# Side-chain replacements in a minibinder against a transcription elongation factor

The target is a transcription elongation factor from Sphingomonadales, possibly a single domain of it.

Target sequence: MTSIDDSSGLLMTADVLSGAQAVARGVARMFMRHDIMVLPEVSLRNRRRADLMGIDAKGQIVIVEIKVARSDLLGDAKWTEYLDYCDRFYWALPVGFDASPVEGPDFMPERTGLIIADAYDAEMVRAAATNALAPARRKTETMRLARRAMQRSAISDGWISPVRGQHEPDGY

Starting binder: MTEEERREREGLEARLEALLEEIERSGDPELQAAYRAVRELMKSPEAIDRAFAIFRLLLRRVEAER

All structures and changes in binding described here are computed predictions, not measurements.

1. When A34S and R60M are introduced into the starting binder, the initial baseline, predicted binding declines sharply. Binder A34 only grazes target V95, whereas R60 forms salt bridges with target D121 and E123, despite lying near the target's positive R33. The variant cannot be placed reliably on the target. Loss of the bridges is a plausible cause, but the replacements are not tested separately.

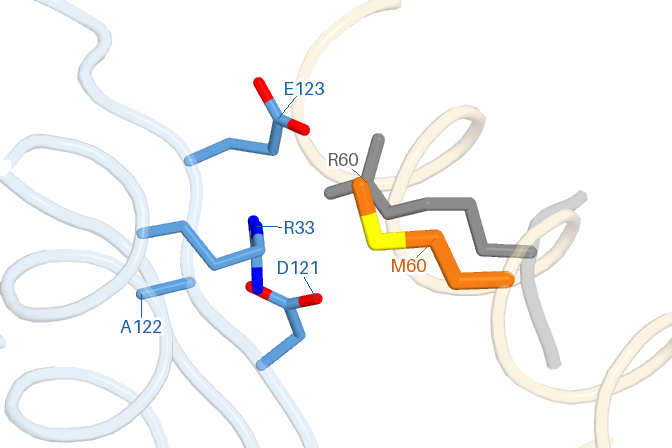
R60M beside target R33, D121, A122 and E123, with the old side chain gray, the new one orange and target residues blue. Each close-up shows one of several predicted models, with close polar atoms joined by dashes; the text follows the consensus of the predictions, so the two can differ.

2. The D49W and R50A variant's predicted affinity falls steeply. Binder D49 brushes target V125, while R50 lies against A99, I116 and V125 and pairs with the target's E103. No dependable complex emerges afterward. Alanine may surrender useful contacts, tryptophan may crowd the interface, or both.

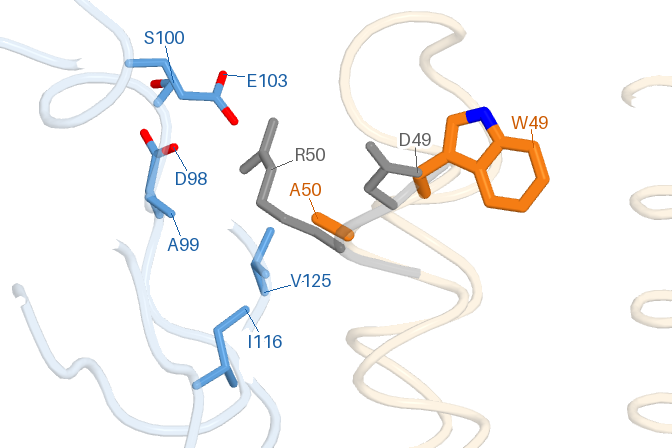
R50A and D49W, laid onto the earlier pose, near target A99, E103, I116 and V125.

3. Against the baseline, I54T is expected to lose heavily on binding. Binder I54 rests on target V95 and I116, and with threonine the binding geometry becomes uncertain. A smaller, polar side chain probably suits this hydrophobic patch poorly.

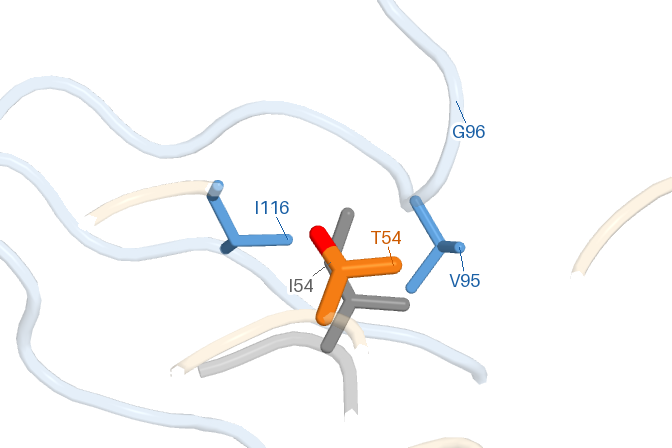
I54T beside target V95, G96 and I116.

4. When A34H enters the baseline, predicted binding improves greatly. Where alanine on helix 2 scarcely reaches target V95, histidine settles against V95 and D118 and hydrogen-bonds to the aspartate. These gains apparently outweigh a new approach of binder E30 to the similarly charged D118. This design becomes the baseline.

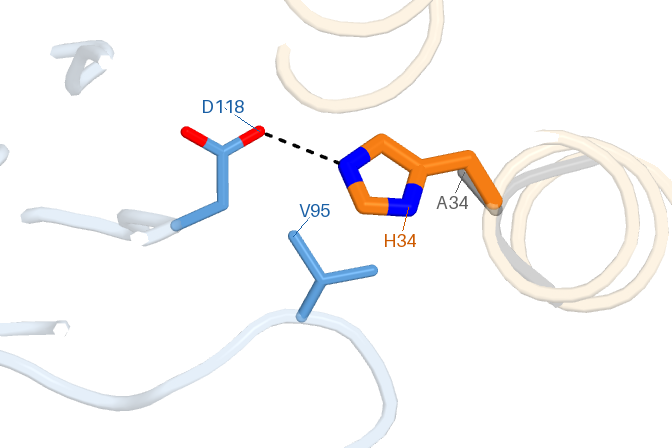
A34H beside target V95 and D118.

5. The E5Q variant's computed affinity is essentially maintained. Neither glutamate nor glutamine at this helix 1 position makes lasting contact with the target, so the charge seems to matter little. The replacement is not kept.

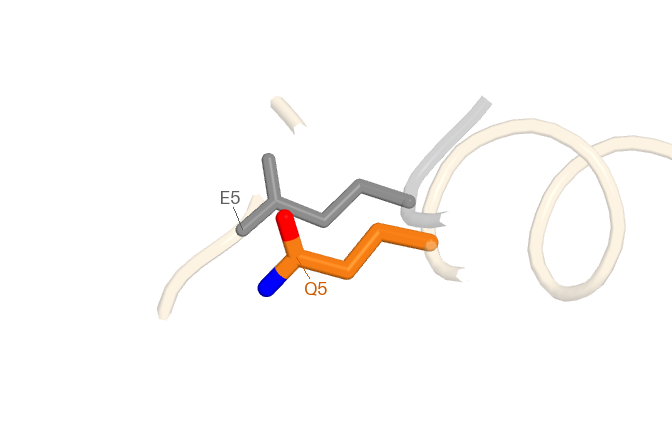
E5Q, with no target residue close enough to draw.

6. Against the baseline, E30K with R60F is predicted to lose by a wide margin. Lysine might in principle complement target D118 better than binder E30 does, but phenylalanine cannot reproduce the salt bridges from R60 to target D121 and E123. The variant has no trustworthy docked arrangement, leaving each replacement's share unresolved.

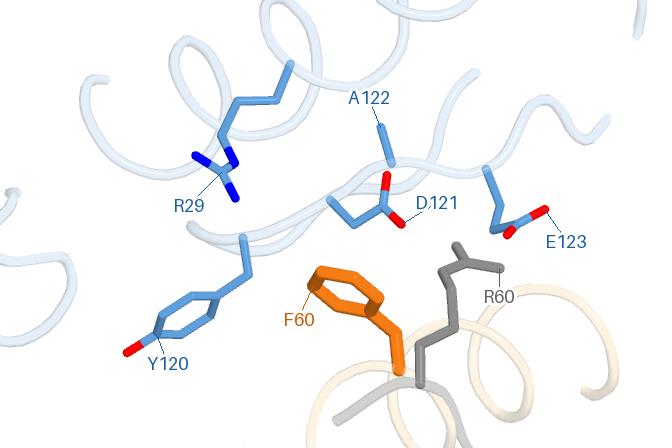
R60F among target R29, Y120, D121, A122 and E123.

7. When H34F is introduced, modelled binding declines sharply. Phenylalanine still lies against target V95 and D118, but the hydrogen bond to D118 disappears. A ring alone therefore seems insufficient: covering a carboxylate without offering it a polar partner is generally costly.

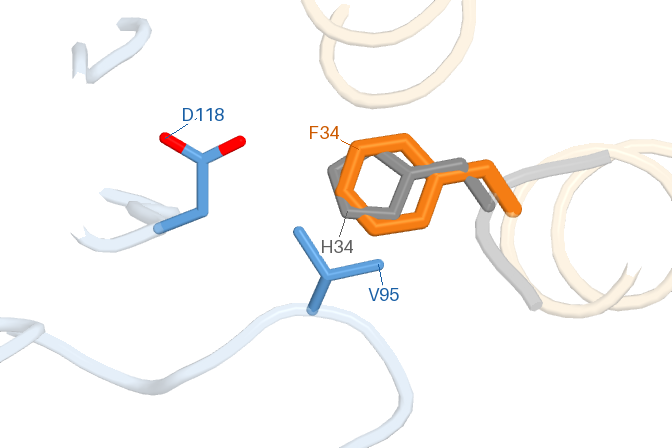
H34F beside target V95 and D118.

8. The A37L and D49Y variant's predicted affinity decreases greatly. Both original residues sit at the fringe of the interface, binder A37 skimming target V95 and G96, and binder D49 skimming target V125. With the larger side chains, no clear binding mode is found. One or both sites may lack room for the bulk.

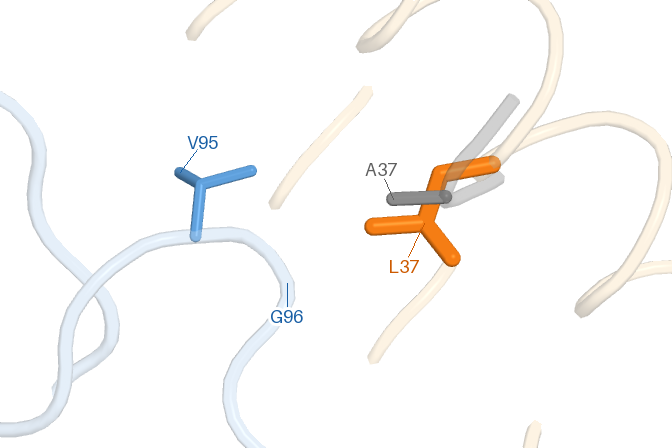
A37L beside target V95 and G96.

9. Against the baseline, R50E likely loses on predicted binding. Arginine's salt bridge to target E103 and its packing against A99, I116 and V125 give way to glancing contacts with target F97, A99, I116 and V125. Glutamate is presumably a poor neighbor for E103 and a poorer cover for the nonpolar surface.

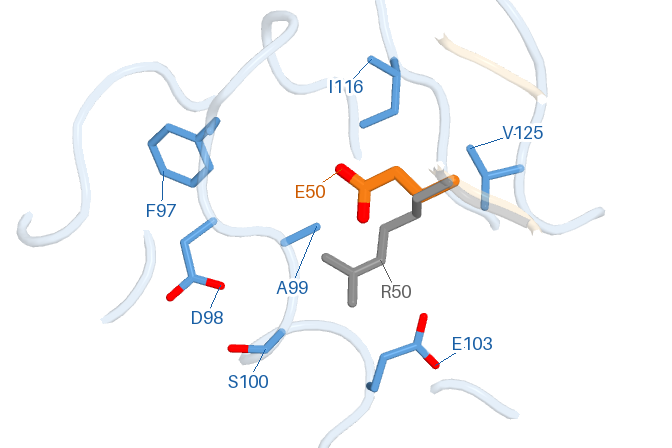
R50E near target F97, A99, E103, I116 and V125.

10. When E30N is introduced, predicted binding declines. Asparagine removes the negative charge near target D118 but makes no persistent contact of its own, and the salt bridge from binder R61 to D118 is also lost. E30 may help position R61, so an apparent repulsion can belong to a useful network of charges.

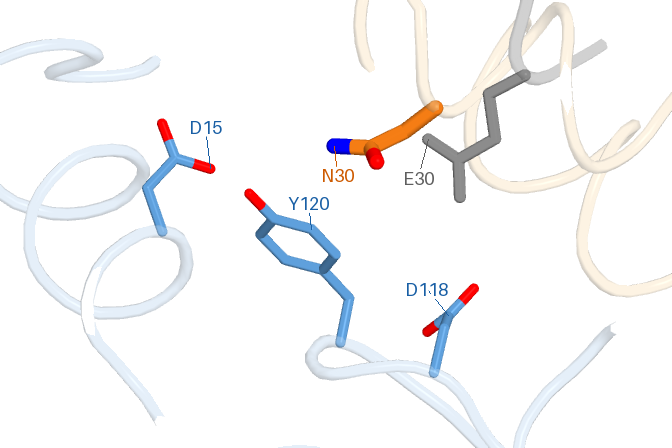
E30N near target D15, D118 and Y120.

11. The L57S and R60I variant's computed affinity drops steeply. Binder L57 spans target I116, A117, D121, A122 and E123, next to the salt bridges of binder R60. Serine offers little nonpolar surface and isoleucine no charge, and either deficit could explain why the variant finds no well-defined position.

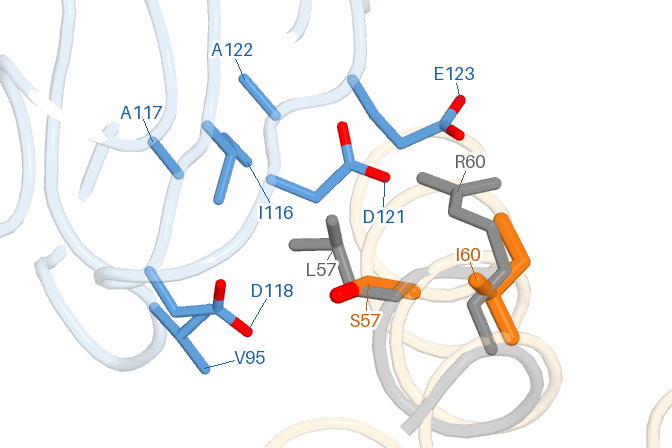
L57S and R60I, laid onto the earlier pose, near target I116, A117, D121, A122 and E123.

12. Against the baseline, R61H is expected to lose on binding. Arginine forms a salt bridge with target D118 and leans on Y120, whereas histidine touches and hydrogen-bonds to D118 alone. Binder R60 gains packing with target E123 and a hydrogen bond to the A122 backbone, but binder A53 and L57 lose their packing with target E123 and I116, respectively. The gains apparently fail to cover the losses.

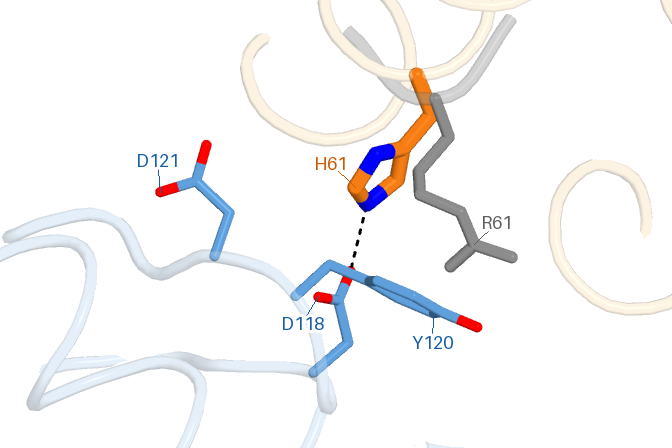
R61H beside target D118, Y120 and D121.

13. When L57W and R60Y are introduced together, predicted binding declines severely. The close fit of binder L57 and the salt bridges of R60, both involving target D121 and E123, give way to an uncertain complex. Tryptophan may be too large for the leucine site, and tyrosine lacks the positive charge these acids appear to favor.

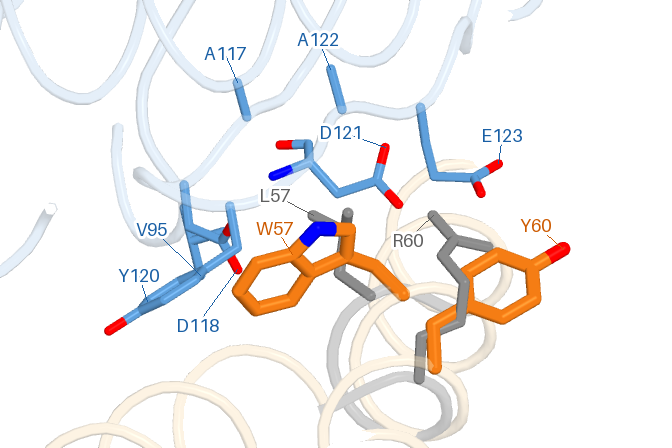
L57W and R60Y, laid onto the earlier pose, near target A117, Y120, D121, A122 and E123.

14. The L41A and R60K variant's predicted affinity increases. Binder position 41 has no stable target contact before or after. K60 retains the salt bridges to target D121 and E123 and adds packing against D121, while remaining near target R33. Elsewhere, binder R50, A53 and I54 lose packing with target I116, E123 and V95, respectively. Lysine may fit the acidic site better, although an indirect effect of L41A cannot be excluded. Both replacements pass into the new baseline.

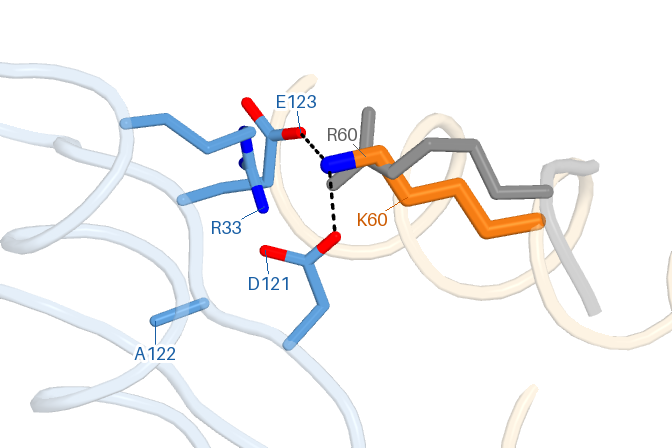
R60K beside target R33, D121, A122 and E123.

15. Against the new baseline, R9L with M42E is predicted to lose heavily. Neither binder position, on helices 1 and 2 respectively, engages the target consistently in either design. The contacts do not explain this result.

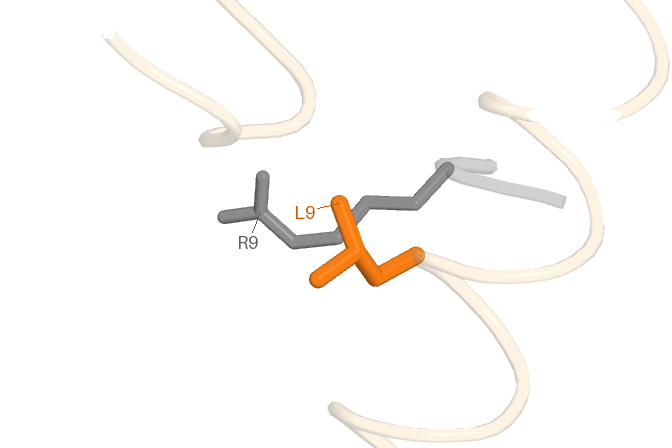
R9L, with the old binder laid onto the new pose and no target residue close enough to draw.

16. When R39K and R50T are introduced, modelled binding holds about steady. Binder position 39 remains without lasting target contact. T50 trades arginine's salt bridge with target E103 for a hydrogen bond and rests on I116, while binder I54 regains target V95. A neutral polar partner may thus suffice for E103. Neither replacement is carried forward.

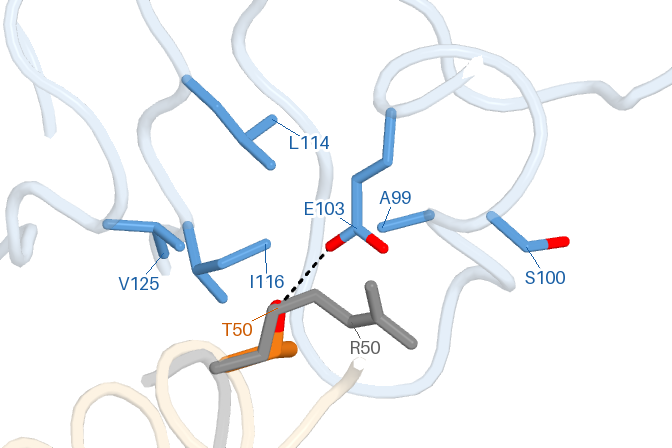
R50T near target A99, E103, I116 and V125.

17. The R61I variant's predicted affinity decreases greatly. Isoleucine only brushes target D118 and Y120, where arginine supplies a salt bridge and packing, and the binder shifts on the target. As with histidine, the loss suggests that reach and positive charge matter here.

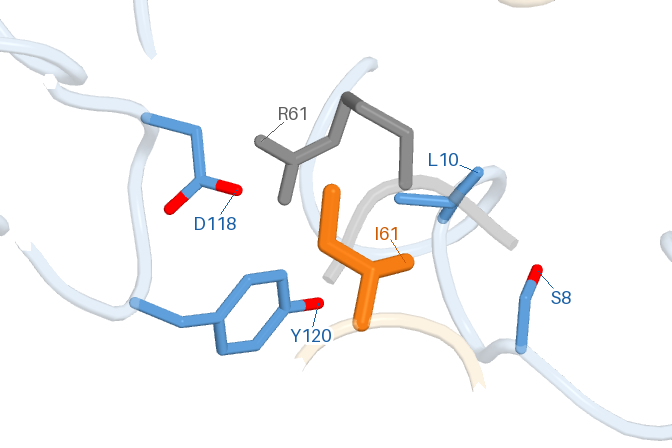
R61I, with the old binder laid onto the new pose, near target S8, L10, D118 and Y120.

18. Against the baseline, I48L likely ties on predicted binding. This helix 3 position makes no sustained target contact with either of these similar side chains. The baseline is unchanged.

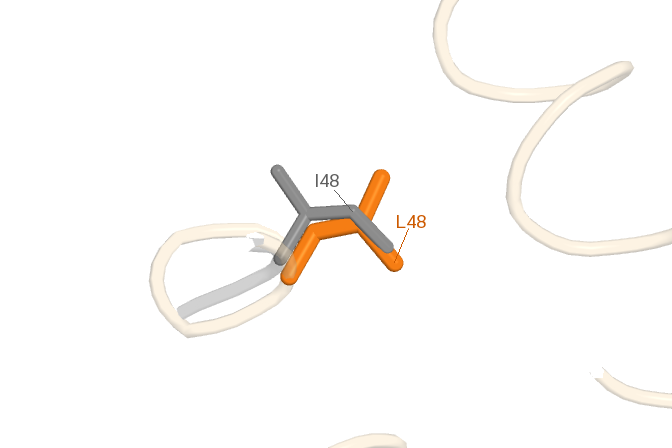
I48L, with no target residue close enough to draw.

The best design overall is design 14, which carries A34H, L41A and R60K. Its interface is modelled with confidence, and it is predicted to bind far better than the starting binder.

Final sequence: MTEEERREREGLEARLEALLEEIERSGDPELQAHYRAVREAMKSPEAIDRAFAIFRLLLKRVEAER

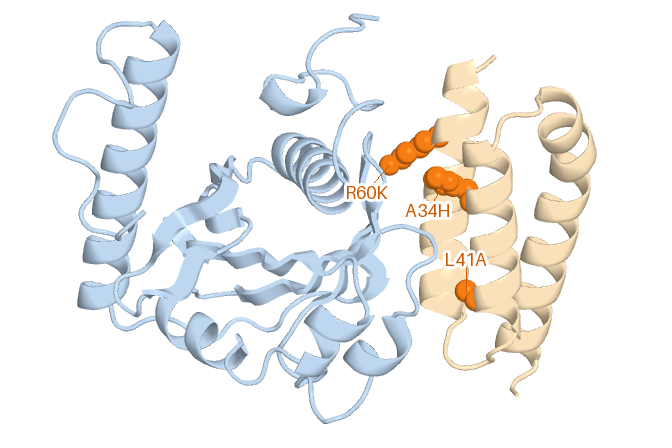
The final complex, with the target pale blue, the binder pale orange and side chains that differ from the start as orange spheres.

The predictions favor a binder that meets the target's acidic D118, D121 and E123 with positive charges and hydrogen bonds. On the binder, this means histidine at 34 and arginine at 61 for D118, and a positive residue at 60, lysine in the best design, for D121 and E123. Binder R56 also pairs with target E123. Nonpolar packing centers on binder L57, and isoleucine is preferred to threonine at 54. Binder position 50 appears to need a partner for target E103 that also covers nearby nonpolar surface, as arginine and threonine do.

The predictions disfavor phenylalanine at binder position 34, an acid at 50, shorter side chains at 61, and asparagine in place of E30. Uncharged residues at 60, serine or tryptophan at 57, bulky residues at 37 or 49, and the R9L and M42E combination also look best avoided, although that evidence comes only from paired replacements.